# A notebook on binding a DUF1850 domain: charge, rings and loops

The feature that most sets this site apart is an exposed arginine on the target, with a second one close by. Together they give one edge of the site a strong positive charge. Elsewhere the surface turns to tyrosines, small loop residues and a lone glutamate.

The target is a DUF1850 domain-containing protein from Bacillaceae, and the binder is an 86-residue minibinder. Everything below, structures and outcomes alike, was computed by a structure prediction model; none of it has been tested at the bench.

Target sequence: MQIYLPYNDTVFWEEKIQPHDTFYHEYLHSVELSPVREYFTVDEEFRMIATESWTKSFGAGLPYETKDHFEIVDGFFVIQDHRELEYLNILPSHLYPHSFYFGEESIDLSGELSGERIRIQVVHHE

Starting binder sequence: HISKEDRSWDLAHDFMRAVKKGLLTVSQAKDVFKELMDEVKSFFPGNKKVDRIYDKLKDYVEKHDLTAEEIAVVFVDFVRYAYRVQ

Here is the predicted structure of the unmutated complex.
């Protein structure tokens, strides 16, 4: 799994990932000024799957209002999803904390990559 | 070949770079914000979820005393959420 800089054609960070491993990112919403988490898994075919969205508020403009149910965990509204993606786009700013988490690894995206377009992607080598 | 999503992220990146280089006043950043919001919204014709997010974020920028970079991040968040509700 990579943090990739498409405009620089550079791999900023890379680690091995296995099927059923999970990762997430957390950022401060620029309007609601509250944390948002998005959780992902990798399937048996090494596809990235968005699984959960965690928010402090329904007013964040997130897609939770069309779901039939949500859970409350640690003061977050948790909405289940199952959406395949090729990569996750991020454009962090030092004004709003934005971090990436995988296993014991944590990366301060807003501190290290402020103003950089990045992709979180799973590269499968045959 | 550039998808509408890649175009939207290119716009966000260019806006962020301009504000970080100090190239825009707050007034100019508000004008750029309005133009970019309209362009990205045009990629989602008739989409009520995107329309609600668009209206909310435009209203926020109009009613709050934001810096140029704060305005650019609101646009970044619009792009993120527009493609998430799909």

The arginines are target R117 and R119. In the starting model, binder D6 formed salt bridges with both, D10 paired with R117, and W9 packed across N89, L91 and R117. These three sit on helix 1. Helix 3 lay along V31 and the G61 loop, while helix 4 covered S30, Y27 and E38. "The parent" means the best design so far.

## H to F at position 13, V to E at position 73

The model said this pair of replacements weakened the interface with the target, so the parent stayed. On helix 1, F13 kept the histidine's packing on target Y7. On helix 4, V73 had packed on S30 and Y96; E73 kept Y96 and gained a hydrogen bond to S93. Nearby, K20 lost its packing on G115. These contacts do not clearly explain the decline.

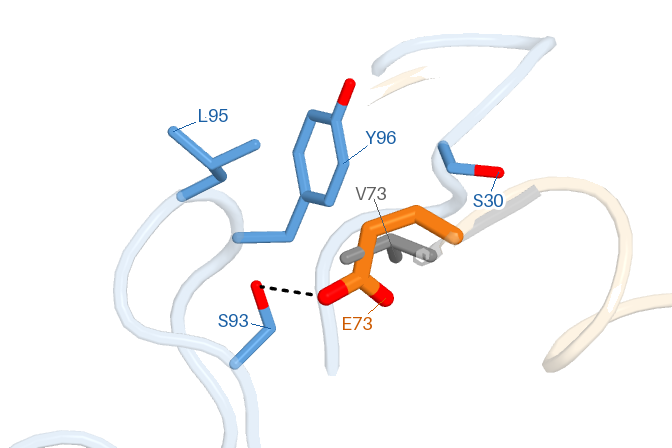
V to E at position 73, near target S30, S93, L95 and Y96, with the old side chain gray, the new one orange and the target blue. Each close-up shows one of several predicted models, with close polar atoms joined by dashes; the description keeps to bonds found in a majority of the models.

## H to Y at position 13, E to D at position 69

Predicted scoring of this pair placed it above the parent, and both replacements were carried forward. Y13 still packed on target Y7, perhaps helped by a ring that also carries a polar hydroxyl. On helix 4, the shorter D69 gave up the glutamate's hydrogen bond to S93 and kept only a slight touch on L95. M16 newly packed on L91 and S93. The two effects were not separated.

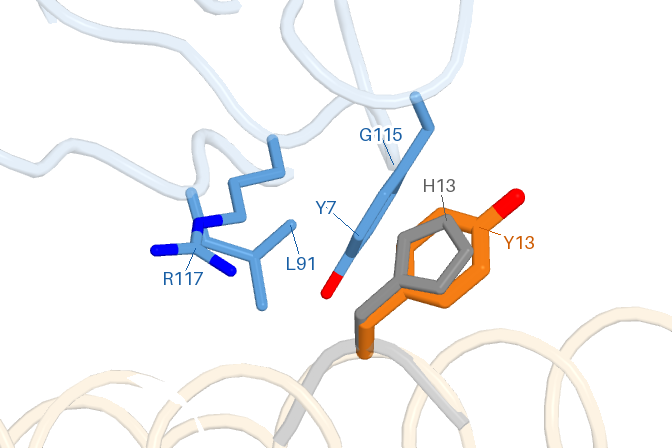
H to Y at position 13, beside target Y7, L91, G115 and R117.

## Y to R at position 13, R to I at position 52

This pair likely made the binder neither tighter nor looser than the parent, which was kept. R13 held on to target Y7 and also packed on L91 and R117. Its length may have made up for the lost ring, despite the like charge at R117. On helix 3, R52 had a salt bridge with E65, and I52 only grazed that residue. Losing the bridge carried no visible predicted cost.

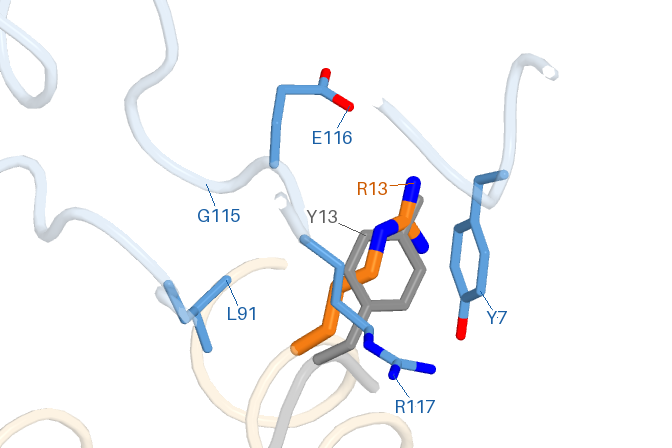
Y to R at position 13, with target Y7, L91, G115, E116 and R117.

## Y to H at position 60, V to E at position 73

With this pair introduced, the predicted affinity of the binder for the target held steady, and the parent remained. On helix 3, H60 packed on target V31 as the tyrosine had. E73 exchanged the valine's contact with S30 for packing on S93 and L95 and a hydrogen bond to S93, while keeping Y96. Gains and losses appear to have balanced.

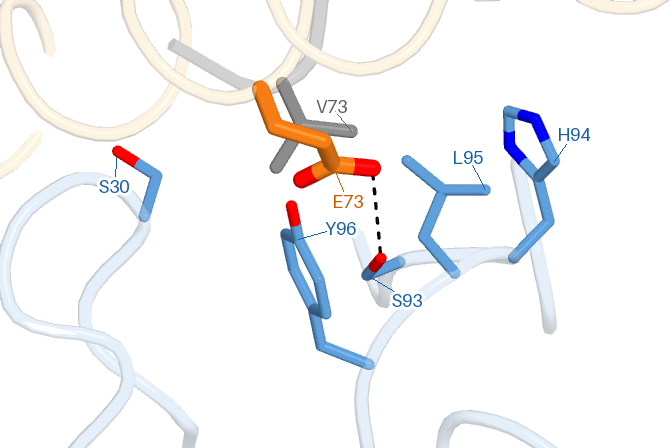
V to E at position 73, with target S30, S93, H94, L95 and Y96.

## I to Y at position 53, V to F at position 74

The model said this pair left the interface with the target intact; the parent was unchanged. I53, on helix 3, had packed on target A60 and G61, but Y53 left them and made only faint contact with H29 and V31. On helix 4, F74 kept V31 and added S30. The larger ring at 74 may have offset the poorer fit at 53.

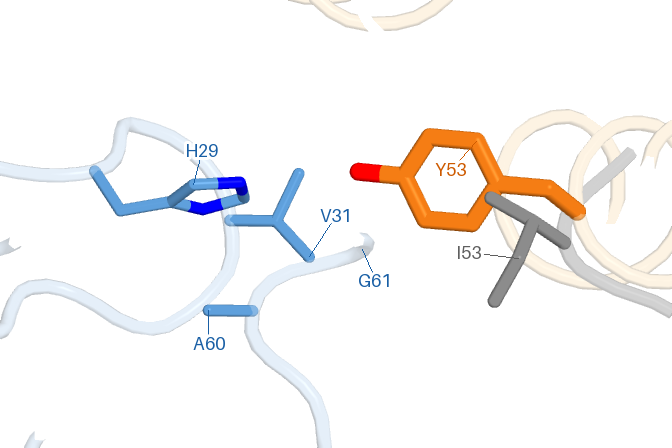
I to Y at position 53, with target H29, V31, A60 and G61.

## V to Q at position 73, Y to V at position 81

Predicted scoring of this pair placed it below the parent, which stayed in place. Q73 kept the valine's packing on target S30 and Y96 and added a hydrogen bond to S93. Further along helix 4, Y81 had packed on G61, L62 and P63, whereas V81 reached only L62. The smaller side chain probably left part of that loop uncovered, though the pair was not split.

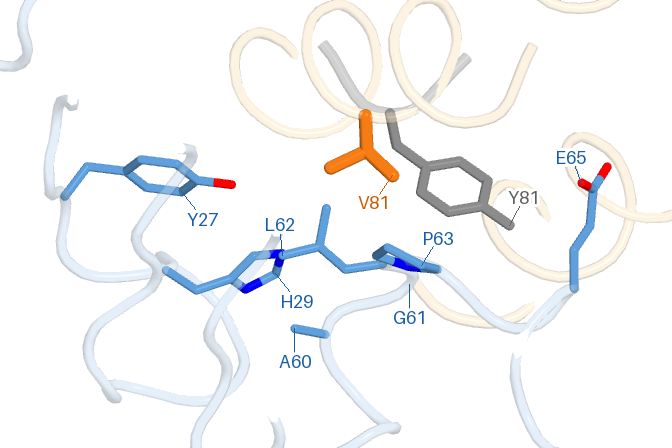
Y to V at position 81, with target Y27, H29, A60, G61, L62, P63 and E65.

## D to F at position 69, E to D at position 70

This pair likely made the binder far looser than the parent, which was retained. Yet the local contacts grew: on helix 4, F69 packed on target S93, H94 and L95, where D69 had barely met L95, and D70 gained a hydrogen bond to Y96. Contacts from M16 to S93, V73 to S30 and V74 to V31 disappeared. Those losses may have contributed, but they do not fully explain so large a drop.

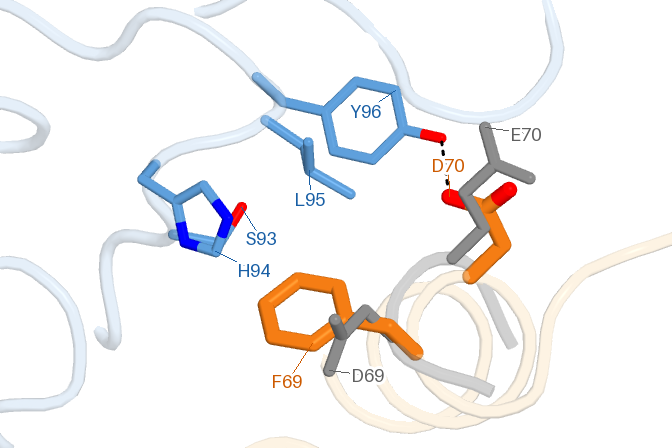
D to F at position 69 and E to D at position 70, with target S93, H94, L95 and Y96.

## Y to K at position 13, I to T at position 53

With this pair introduced, the predicted affinity of the binder for the target fell, and the parent stayed. K13 still packed on target Y7 and gained a salt bridge with E116, but D10 lost its own bridge with R117. T53 only brushed A60 and G61, where isoleucine had packed. Either the lost charge pair or the smaller side chain may have mattered; the trial cannot say which.

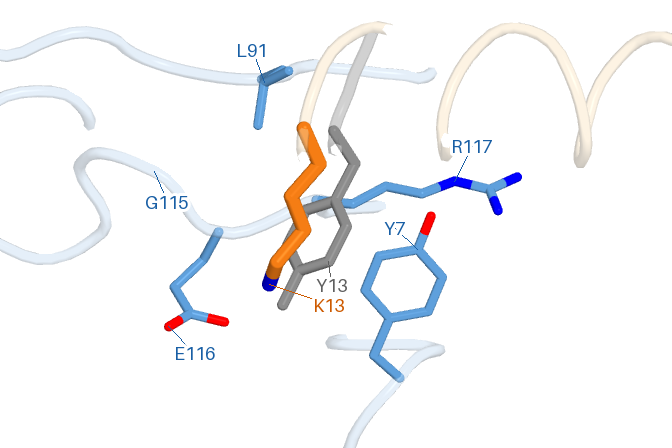
Y to K at position 13, with target Y7, L91, G115, E116 and R117.

## K to Y at position 56, V to E at position 73

The model said this pair left the interface with the target intact, and the parent was kept. On helix 3, Y56 held the lysine's packing on target A60 and extended it to G61. E73 again gave up S30 for S93 and L95. M16 shifted from L91 and S93 to H94. As before, the exchange around position 73 seems to have been tolerated.

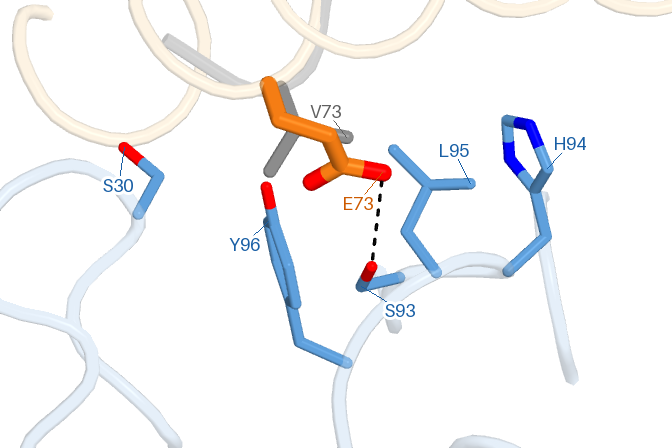
V to E at position 73, with target S30, S93, H94, L95 and Y96.

## Y to D at position 13, Y to I at position 60

Predicted scoring of this pair placed it below the parent, which went on unchanged. D13 formed a salt bridge with target R117 but lost Y7. I60 barely met V31, where the tyrosine had packed. Since D6 and D10 already supplied negative charge near R117, a third acid may have added little to repay the two lost rings.

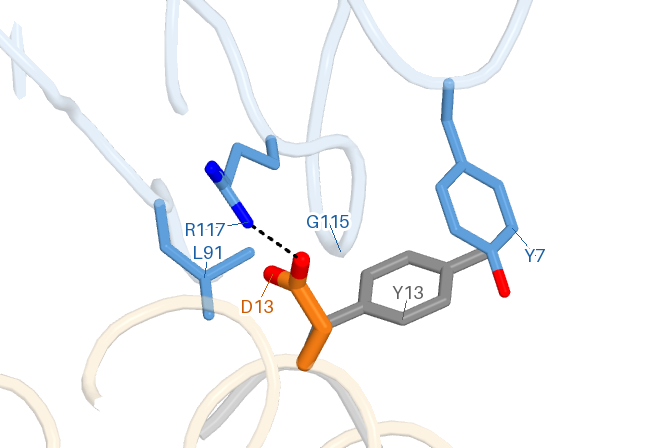
Y to D at position 13, with target Y7, L91, G115 and R117.

## D to T at position 77, R to E at position 80

This pair likely made the binder neither tighter nor looser than the parent, which was kept. On helix 4, T77 retained a hydrogen bond to target S30 but lost the one to that residue's backbone, along with packing on H29. E80 gave up R80's packing on Y27. Y81 gained hydrogen bonds to Y27 and H29, which may have compensated.

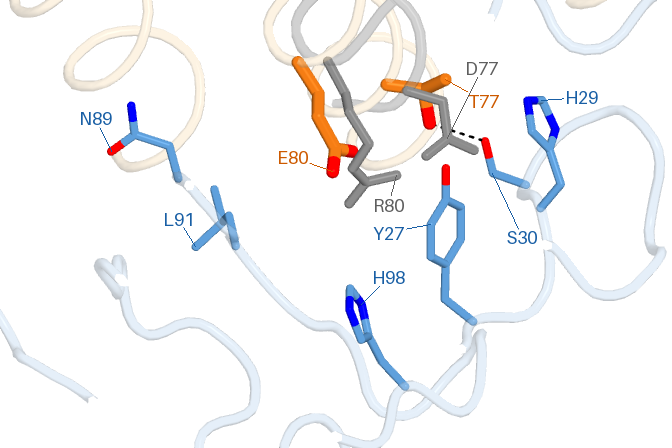
D to T at position 77 and R to E at position 80, with target Y27, H29, S30, N89, L91 and H98.

## I to Q at position 53, K to L at position 56

With this pair introduced, the predicted affinity of the binder for the target rose, and both replacements were carried forward. Q53 kept packing on target G61 and added a hydrogen bond to its backbone; a polar side chain of this length probably suits the exposed loop. L56 only skimmed A60 and G61, where the lysine had packed on A60. R84 also gained a hydrogen bond to Y27. The credit remains shared.

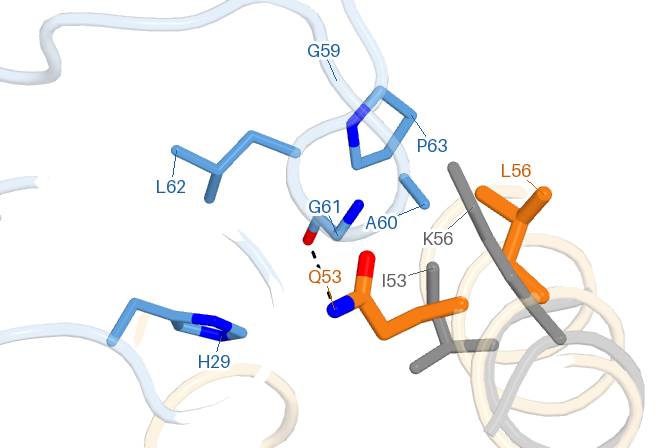
I to Q at position 53 and K to L at position 56, with target H29, G59, A60, G61, L62 and P63.

## S to E at position 27, L to R at position 56

The model said this pair left the interface with the target intact, and the parent remained. Position 27, on helix 2, had no steady target contact before or after. R56 merely grazed target G59. Q53 lost its hydrogen bond to the G61 backbone without a visible predicted penalty, so that bond alone may not explain the previous gain.

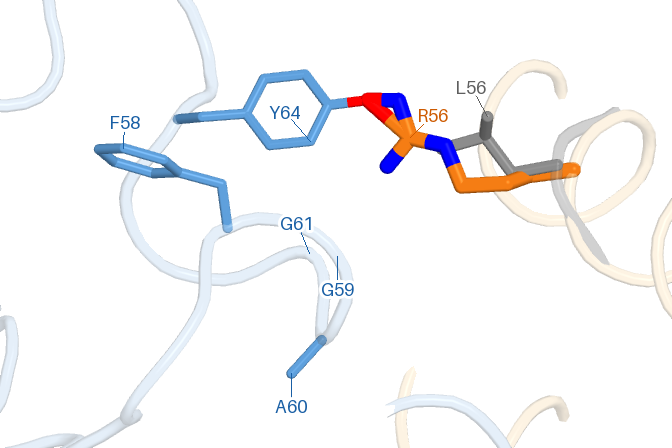
L to R at position 56, with target F58, G59, A60, G61 and Y64.

## D to E at position 69, R to K at position 84

Predicted scoring of this pair placed it level with the parent, which was kept. E69 recovered the hydrogen bond to target S93 and the packing on L95. At the far end of helix 4, K84 preserved the salt bridge with E38 but lost R84's hydrogen bond to Y27. Keeping the positive charge opposite E38 probably helped limit the cost.

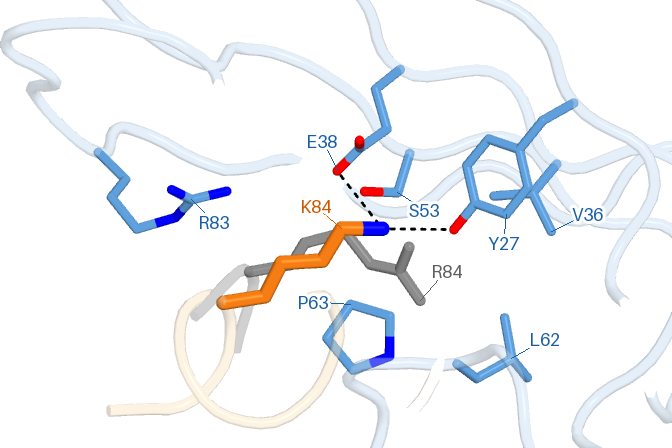
R to K at position 84, with target Y27, V36, E38, S53, L62, P63 and R83.

## E to I at position 39, R to E at position 52

This pair likely made the binder neither tighter nor looser than the parent, which stayed. Position 39, on helix 2, touched nothing on the target in either form. R52 had only lightly met P63 and Y64, and E52 met neither. With so little contact to lose, a flat result is unsurprising.

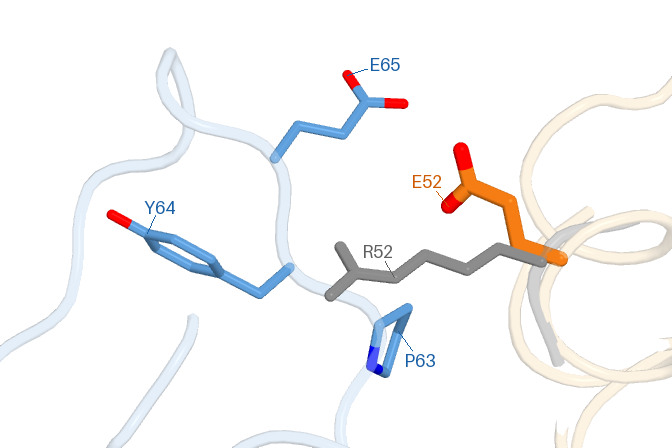
R to E at position 52, with target P63, Y64 and E65.

## M to F at position 16, R to M at position 52

With this pair introduced, the predicted affinity of the binder for the target held steady, and the parent was kept. On helix 1, F16 packed on target L91 and S93 just as methionine had, so either nonpolar side chain seems to serve there. M52 packed on E65. Y13 lost its contact with L91.

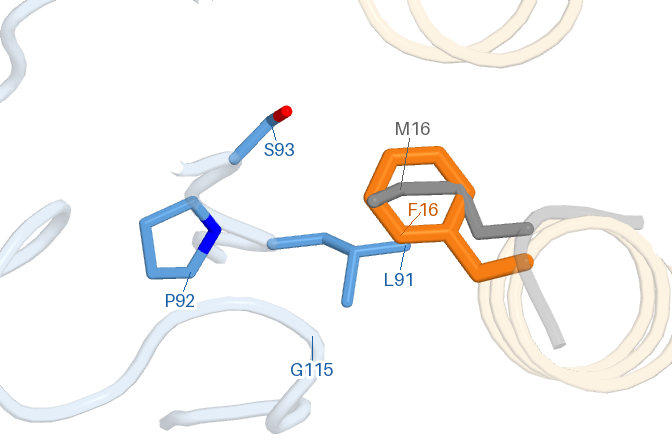
M to F at position 16, with target L91, P92, S93 and G115.

## Y to L at position 81, Y to E at position 83

The model said this pair left the interface with the target intact, so the parent stood. On helix 4, L81 packed on target G61 instead of L62. E83 gained a hydrogen bond to N89, where Y83 had only grazed R83, but E5 lost its own bond to N89. One polar contact appears to have replaced another.

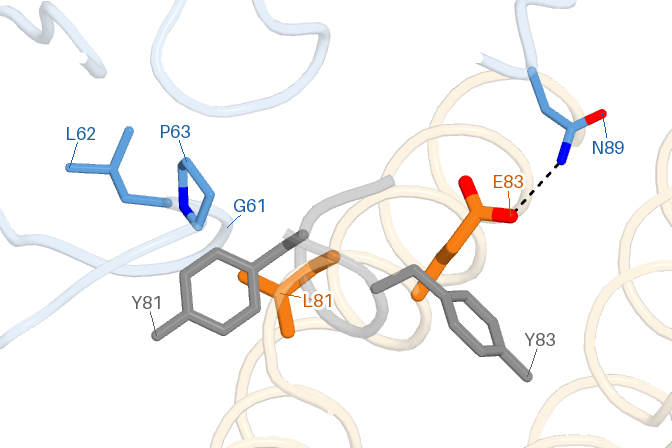
Y to L at position 81 and Y to E at position 83, with target G61, L62, P63 and N89.

## The final design

The best design carried four replacements: H to Y at position 13, E to D at 69, I to Q at 53 and K to L at 56. It was predicted to bind better than the start.

Final binder sequence: HISKEDRSWDLAYDFMRAVKKGLLTVSQAKDVFKELMDEVKSFFPGNKKVDRQYDLLKDYVEKHDLTADEIAVVFVDFVRYAYRVQ

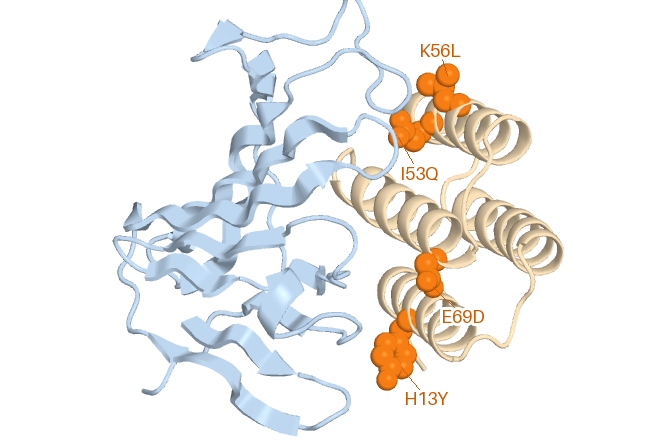
The whole final complex, with the target pale blue, the binder pale orange and the side chains that differ from the start as orange spheres.

## What this target wants from a binder

The predictions favor acids on helix 1 facing target R117 and R119. D6 and D10 fill that role in the final model, with W9 packed alongside, though none of the three was itself replaced. At position 13, tyrosine against Y7 was in the best design. Arginine was tolerated, while lysine and aspartate appeared only in weaker pairs. Position 16 wants a nonpolar side chain over L91 and S93.

On helix 3, position 53 favors glutamine at the G61 loop; threonine there came with a decline, though alongside another change. Tyrosine or histidine at 60 can cover V31. Positions 52 and 56 look permissive.

On helix 4, a hydrogen-bonding side chain at 77 suits S30, and a positive one at 84 suits E38. Position 81 accepted leucine, but valine came with a loss, so enough bulk to cover the G61–P63 loop seems wise. Valine at 73 is a sound default; glutamate was often tolerated but never part of a gain.

The clearest warning is phenylalanine at 69 together with aspartate at 70, the steepest predicted fall. More local contact did not mean a better binder, and because the replacements came in pairs, most of these lessons remain provisional.